# Reviewing a minibinder against a cupin family protein

The starting design is a helical minibinder of 88 residues, modelled against a cupin family protein from Alphaproteobacteria.

Target sequence: MQMEAGITATDAGLEGLAWNVVGQVYTPKLHSDNVFMWHAEVPADTFVPPHVHPTQDEWILVLSGTLEVDFGFETGNVTANKAGPGDVVRMPKGVAHAVFNRSGAGATCVFGVAPSRKLFDLFKALDGVTDPAELVRISALHEVDFLPPPDAQ

Starting design: SRREAAERLLAEVDRKIEETRGNPRETRQYKGFRMAVFTYLYYSDRLPKPFQRAIPFEQFKAYLREVVERRPDSEMARLARRQLEALR

The predicted pose of the binder on its target:
Amino acid sequence: MQMEAGITATDAGLEGLAWNVVGQVYTPKLHSDNVFMWHAEVPADTFVPPHVHPTQDEWILVLSGTLEVDFGFETGNVTANKAGPGDVVRMPKGVAHAVFNRSGAGATCVFGVAPSRKLFDLFKALDGVTDPAELVRISALHEVDFLPPPDAQ
Amino acid sequence: SRREAAERLLAEVDRKIEETRGNPRETRQYKGFRMAVFTYLYYSDRLPKPFQRAIPFEQFKAYLREVVERRPDSEMARLARRQLEALR
Repeated sequence: MQMEAGITATDAGLEGLAWNVVGQVYTPKLHSDNVFMWHAEVPADTFVPPHVHPTQDEWILVLSGTLEVDFGFETGNVTANKAGPGDVVRMPKGVAHAVFNRSGAGATCVFGVAPSRKLFDLFKALDGVTDPAELVRISALHEVDFLPPPDAQ
Repeated sequence: SRREAAERLLAEVDRKIEETRGNPRETRQYKGFRMAVFTYLYYSDRLPKPFQRAIPFEQFKAYLREVVERRPDSEMARLARRQLEALR
């Protein structure tokens, strides 16, 4: 899959898509085999549970509001790290992380992963899913592992 | 309680990490188990809404089931089965 040149408008998503995932709104902005980026509306008190992308680097560029990103699950020294507008959060392949908006207000950001792998299809499958067991099961089928990740994929 | 059972399990897994330090593969497996138990405990009292807490709970159960399925005759599986009973 190759990226097509163009502009995805502020209020638009690729293919007219917008997904409701874990109580957040994800709008895909660019997609190829090499990279996938989406805009996220992140309401107050929403949480992306601890997980790992074994095959992708991930990042967040914060546009508005404040996010807390938890790192340190590998050693048990978990810290919450605040990121505000203009900050870039790096979540490398194989590094566990969780994302929480505890600020009391909404936040917006752009996420990206490289390479794309199955993540676009994951968000399509998770759209509207409210059952935690289904969230975990479907995510594992799309190379997103809730903690801990399997030794052998 | 579920939390108390997981706290005991964490202590047992830490002992297993120490006991297996002569076998790097087995030690790595117990460190992964430790990560699962620790993550469940870390979030069990830090998420304000019940459905938020359900997510790390389902993650933990899924991991424990996988341990039992992959290595059913192992000591890890025995510990995982015991914890699965405590989570019922």

The binder rests mainly on its second and third helices. Helix 2 lies against target Pro50, Val78 and the Leu147–Pro148 loop, and its Tyr43 meets target Phe47 and Phe73 while hydrogen bonding to Asp70. Binder Leu47, in the connecting loop, touches target Phe47 and Phe100. Helix 3 runs from target Asp45 across Pro49 and Pro132 to Phe146 and Pro148.

All structures here are predictions, and every outcome comes from scoring them, not from measurement.

## 1. Q59I

Binder Gln59, on helix 3, lies against target Val136 and Phe146. With isoleucine there, computed binding goes up sharply, and this becomes the working design. Ile59 keeps both neighbours and adds target Pro49. A branched hydrocarbon probably suits this nonpolar patch better than an amide, which is costly to bury without a hydrogen-bond partner.

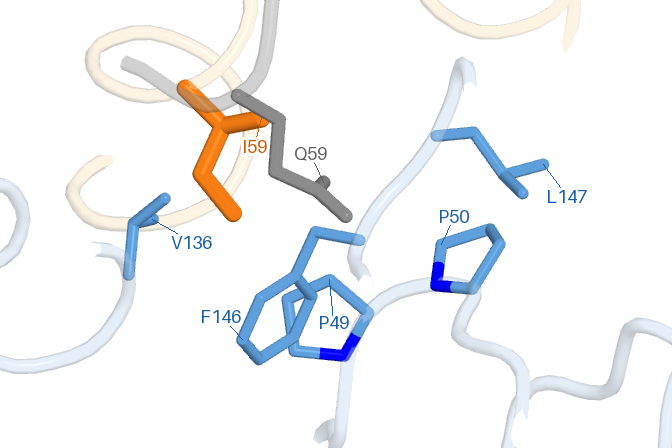
Q59I near target Pro49, Val136 and Phe146, with the old side chain gray, the new one orange and the target's residues blue. Dashes in these pictures mark polar contacts in a single prediction; the discussion ignores those that don't recur across predictions.

## 2. G32H/M35I

On binder helix 2, Gly32 grazes target Pro148 and Ala152, while Met35 rests on Leu147 and Pro148. The pair is predicted to be deleterious and is dropped. His32 reaches target Pro148 and Asp151 and hydrogen bonds to the Pro149 backbone, and Ile35 keeps methionine's partners. These contacts do not explain the decline.

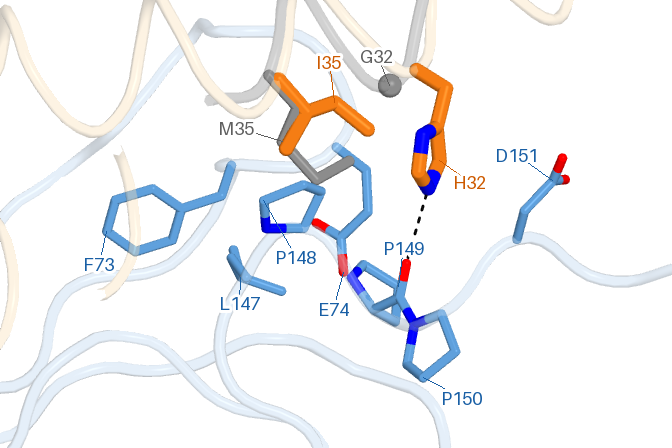
G32H/M35I beside target Glu74, Leu147, Pro148, Pro149 and Asp151.

## 3. G32F/Y63I

Binder Gly32 sits at the edge of target Pro148, and Tyr63, on helix 3, touches Pro148 and Gln153. The variant is far inferior by the score. Phe32 meets target Pro148 and Pro149, Ile63 meets Leu147, and the pose shifts. Binder Arg46 ends up close to target Arg102, so repulsion between like charges may contribute.

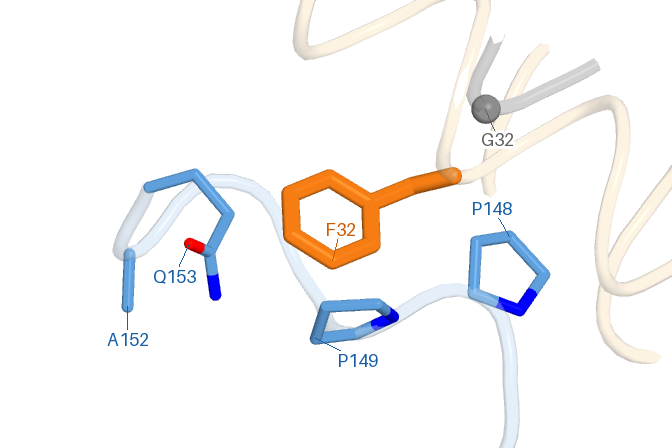
G32F with target Pro148, Pro149, Ala152 and Gln153.

## 4. M35R/Y63E

Binder Met35 and Tyr63 both touch target Pro148. Giving them charged side chains is expected to reduce affinity greatly. No reliable complex emerges, so new contacts cannot be read. Charges may be poorly tolerated against this leucine- and proline-rich loop.

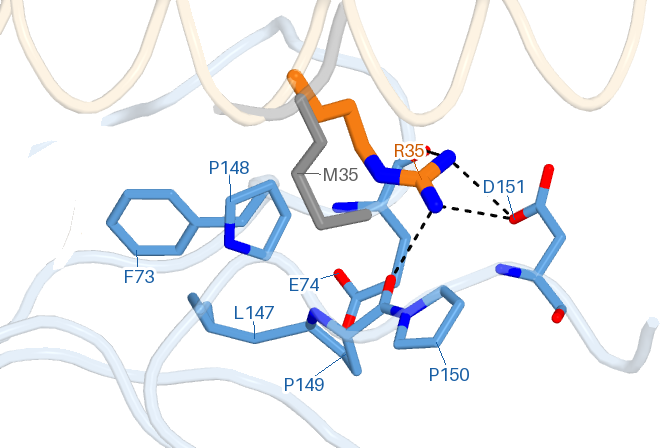
M35R near target Glu74, Leu147 and Pro148.

## 5. T39Y/Y63F

Binder Thr39, on helix 2, sits on target Pro50, and Tyr63 lies against Pro148 and Gln153. Computed binding falls steeply, and the binder's placement becomes uncertain. A tyrosine ring may not fit in threonine's space, though the loss of the hydroxyl at 63 could also matter.

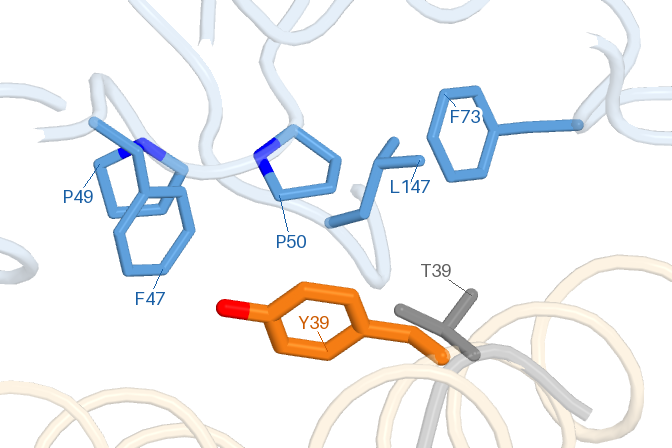
T39Y among target Phe47, Pro50, Phe73 and Leu147.

## 6. A36G

Binder Ala36, on helix 2, makes only light contact with target Pro148. The glycine variant is predicted to bind more weakly. The light contact persists, so the cause may be glycine's lower tendency to form a helix.

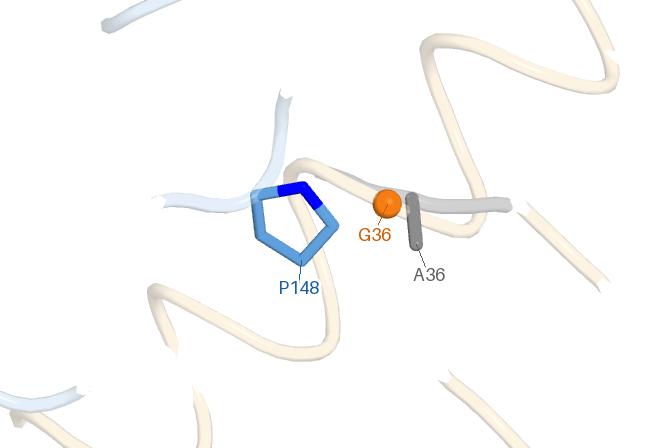
A36G next to target Pro148.

## 7. Y42W/R46D

Binder Tyr42, on helix 2, covers target Val78, and the backbone of loop residue Arg46 hydrogen bonds to target Arg102. Together the changes are predicted to be strongly deleterious. Trp42 adds target Phe73 and a hydrogen bond to Asp70, but Asp46 has no lasting partner. Target Asp45 also loses its salt bridge to binder Lys49 and its backbone bond to Gln52. Those losses may outweigh the larger ring's gains.

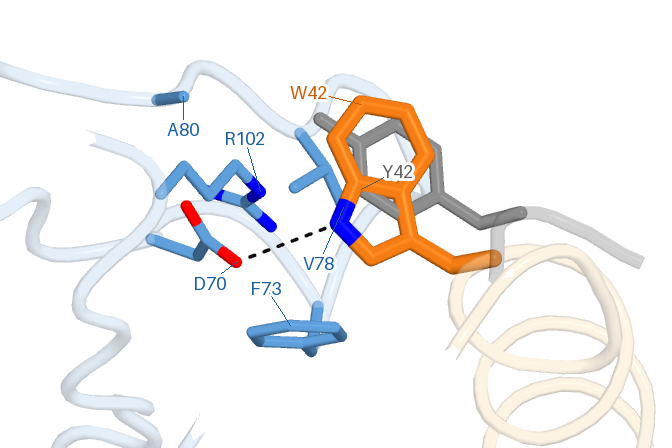
Y42W with target Asp70, Phe73, Val78 and Arg102.

## 8. K61L

Binder Lys61, on helix 3, has no persistent contact with the target. Leucine is inferior by the score. It makes no contact either, and binder Gln52 slips off target Phe100. The contacts offer little explanation, and the effect may arise within the binder.

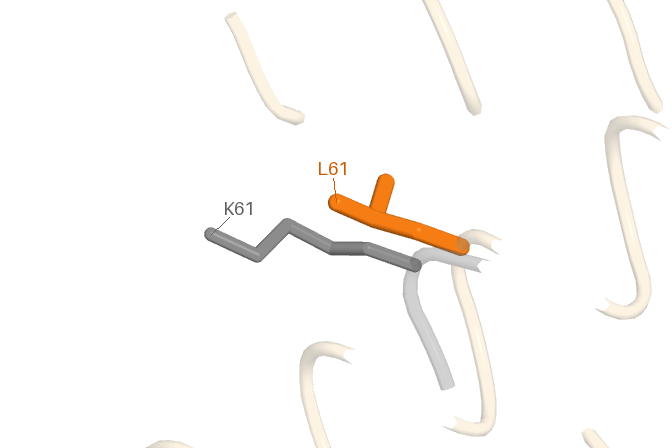
K61L, with no target residue near enough to draw.

## 9. M35I/M76A

Binder Met35 rests on target Leu147 and Pro148, whereas Met76, on helix 4, stays clear of the target. Computed binding goes down by a wide margin. Ile35 now only brushes target Phe73 and Glu74, and Ala76 touches nothing on the target. Shrinking residue 76 might loosen the binder's fold, but the two effects cannot be separated.

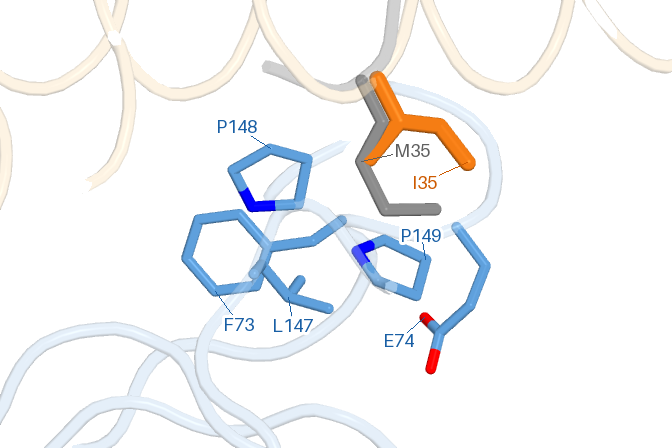
M35I near target Phe73, Glu74, Leu147 and Pro148.

## 10. Y42F/A54M

Binder Tyr42 lies on target Val78, and Ala54, on helix 3, skims Pro132. This variant is predicted to bind much more weakly. Phe42 keeps target Val78, while Met54 finds no stable partner. As in round 7, binder Lys49 and Gln52 lose their bonds to target Asp45, which suggests that this edge of the interface is easily disturbed.

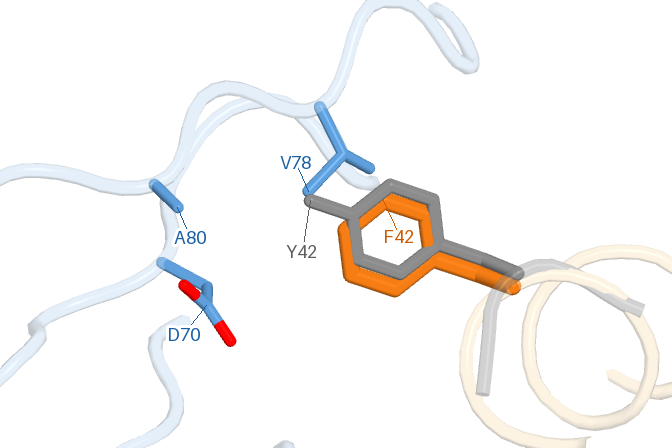
Y42F with target Asp70, Val78 and Ala80.

## 11. M35Y/Q52K

Binder Met35 touches target Leu147 and Pro148. Gln52, on helix 3, hydrogen bonds to the backbone of target Asp45 and touches Phe100. The changes are expected to reduce affinity severely, and no dependable binding arrangement is found. Excess bulk at 35 or removal of glutamine's amide could be responsible.

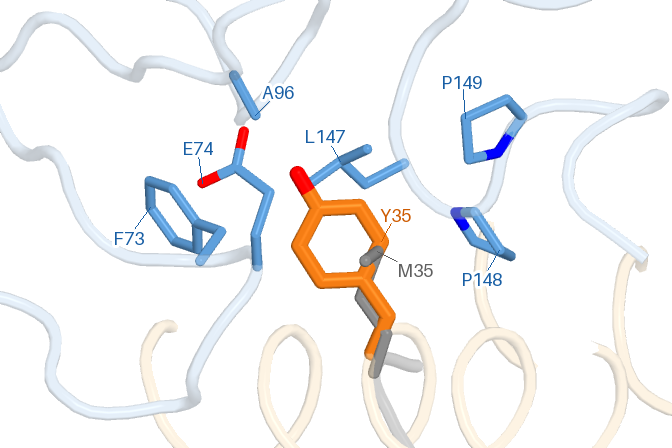
M35Y among target Phe73, Glu74, Leu147 and Pro148.

## 12. M35I/P56M

Binder Met35 sits on target Leu147 and Pro148, and Pro56, within helix 3, meets target Phe47 and Pro49. The pair is predicted to be beneficial, and both changes join the working design. Ile35 touches target Glu74, Met56 lies on Phe47 and Pro50, and binder Thr39 gains Phe73 and Leu147. The Lys49 salt bridge to target Asp45 is lost, so it appears dispensable. Methionine may fill this nonpolar patch better and make the helix more regular, although neither change is tested alone.

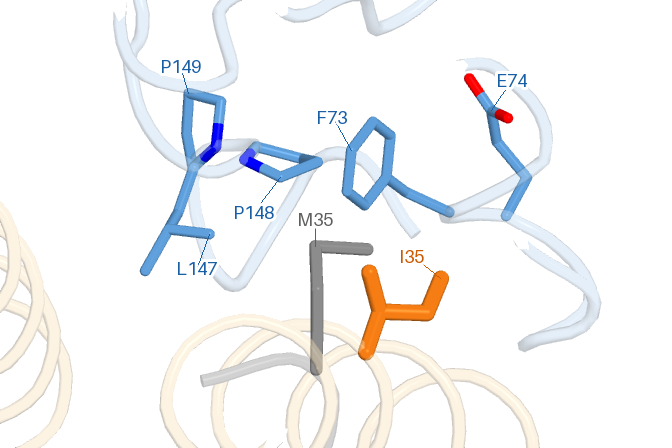
M35I beside target Phe73, Glu74, Leu147 and Pro148.

## 13. R28Y/F60K

Binder Arg28, on helix 2, just reaches target Gln153, and Phe60, on helix 3, grazes Leu147. Computed binding drops heavily against the new working design, with no trustworthy pose. Since both original contacts are marginal, one possibility is that Phe60 supports the binder's core in a way lysine cannot.

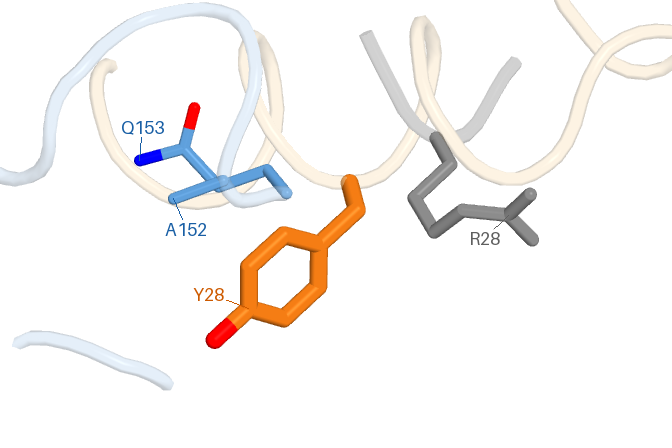
R28Y, with the variant laid onto the earlier design's pose, near target Ala152 and Gln153.

## 14. E58Y/V67I

On binder helix 3, Glu58 lies against target Pro132 and Ala133, and Val67 against Pro150. The result is far inferior by the score. Tyr58 extends to target Val136, but Ile67 leaves Pro150, binder Phe51 leaves Pro132, and Ala36 and Thr39 lose Leu147. The bulkier side chains may nudge the binder out of its seat.

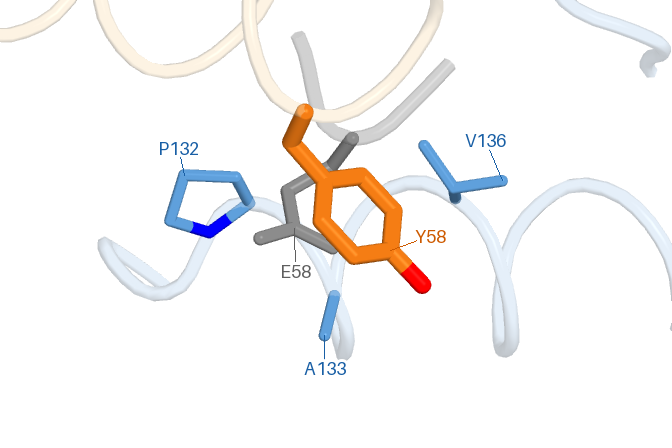
E58Y with target Pro132, Ala133 and Val136.

## 15. E58Y/Y63N

Binder Glu58 touches target Pro132 and Ala133, while Tyr63 now rests on Leu147 and Pro150. This combination is expected to reduce affinity. Tyr58 again adds target Val136, and Asn63 only skims Leu147 and Pro148. Binder Phe51 and Ala54 both lose target Pro132, perhaps displaced by the ring at 58.

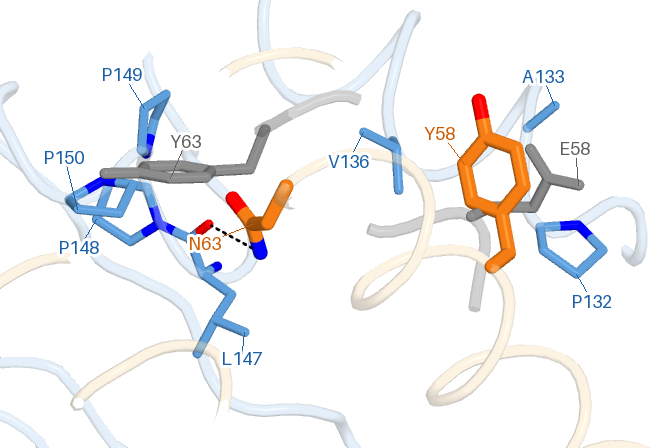
E58Y/Y63N with target Pro132, Val136, Leu147, Pro148 and Pro150.

## 16. F51L/E66K

Toward opposite ends of binder helix 3, Phe51 covers target Thr130 and Pro132, and Glu66 touches Pro150. The variant is predicted to bind more weakly. Leu51 retains only target Pro132, Lys66 makes no sustained contact, and binder Ile55 and Arg70 lose Pro49 and Pro150, respectively. Thinner packing along the helix is a plausible cause.

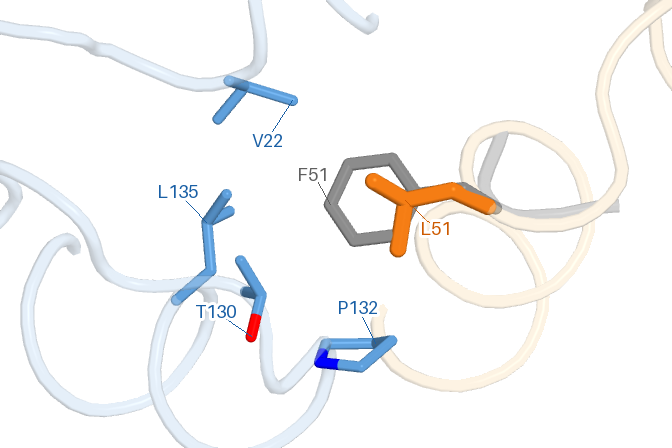
F51L near target Val22, Thr130, Pro132 and Leu135.

## 17. P48K/Y63N

Binder Pro48, in the loop, brushes target Phe100, and Tyr63 lies on Leu147 and Pro150. Computed binding goes up, and the working design takes both changes. Lys48 lightly touches target Asp45, while Asn63 hydrogen bonds to the backbone of Phe146. That bond, not seen in round 15, may repay some lost nonpolar packing, and lysine may benefit from the nearby negative charge. Their separate contributions are unknown.

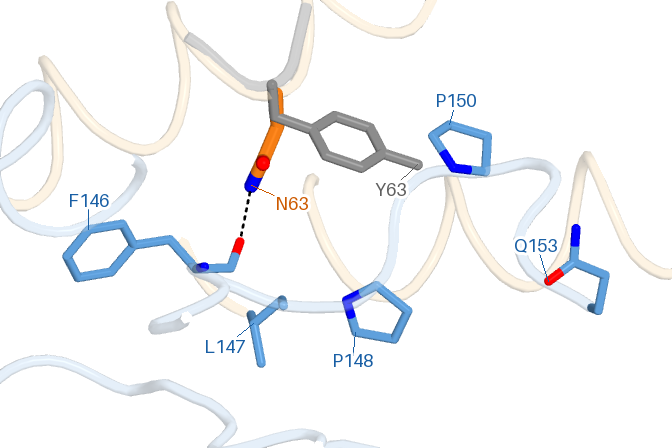
Y63N with target Phe146, Leu147, Pro148 and Pro150.

## 18. E58Y

Binder Glu58 still rests on target Pro132 and Ala133. On its own, tyrosine is predicted to be strongly deleterious. It reaches target Val136 once more, but binder Ala54 loses Pro132 and Asn63 loses its bond to Phe146. The ring probably disturbs the seating of helix 3, which would also fit rounds 14 and 15.

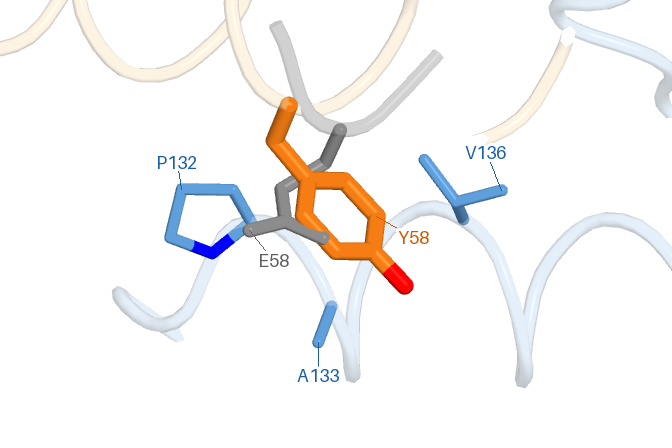
E58Y against target Pro132, Ala133 and Val136.

## The final design

The best design is that of round 17, carrying M35I/P48K/P56M/Q59I/Y63N. It is predicted to bind much more tightly than the start, with a confidently modelled interface.

Final design: SRREAAERLLAEVDRKIEETRGNPRETRQYKGFRIAVFTYLYYSDRLKKPFQRAIMFEIFKANLREVVERRPDSEMARLARRQLEALR

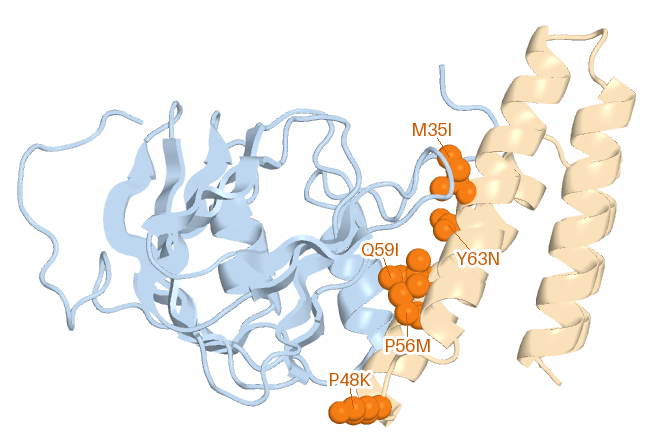
The whole final complex, with the target pale blue, the binder pale orange and the side chains that differ from the start as orange spheres.

## What this target wants

The predictions favor a nonpolar centre with a few well-placed polar bonds. The clearest preference is for a branched hydrophobic side chain at binder position 59, against target Pro49, Val136 and Phe146. Binder Tyr43, Leu47, Ile55 and Met56 cover the target surface around Phe47, Pro49 and Pro50, although the first three are never varied. On helix 2, the favored design has moderately sized Ile35 and Thr39 by target Leu147, and aromatic Phe38 and Tyr42 over Val78.

Around this centre, the preferred model hydrogen bonds binder Tyr43 to target Asp70, Gln52 to the Asp45 backbone and Asn63 to the Phe146 backbone. Binder Arg70 forms a salt bridge with target Asp151.

The predictions argue directly against tyrosine at binder position 58, glycine at 36 and leucine at 61. Paired changes suggest caution with large rings at 32, 35 and 39, charges at 35 and 60, and replacing Tyr42 or Gln52. An added contact often accompanies lower computed binding, so check what a change costs across the rest of the interface.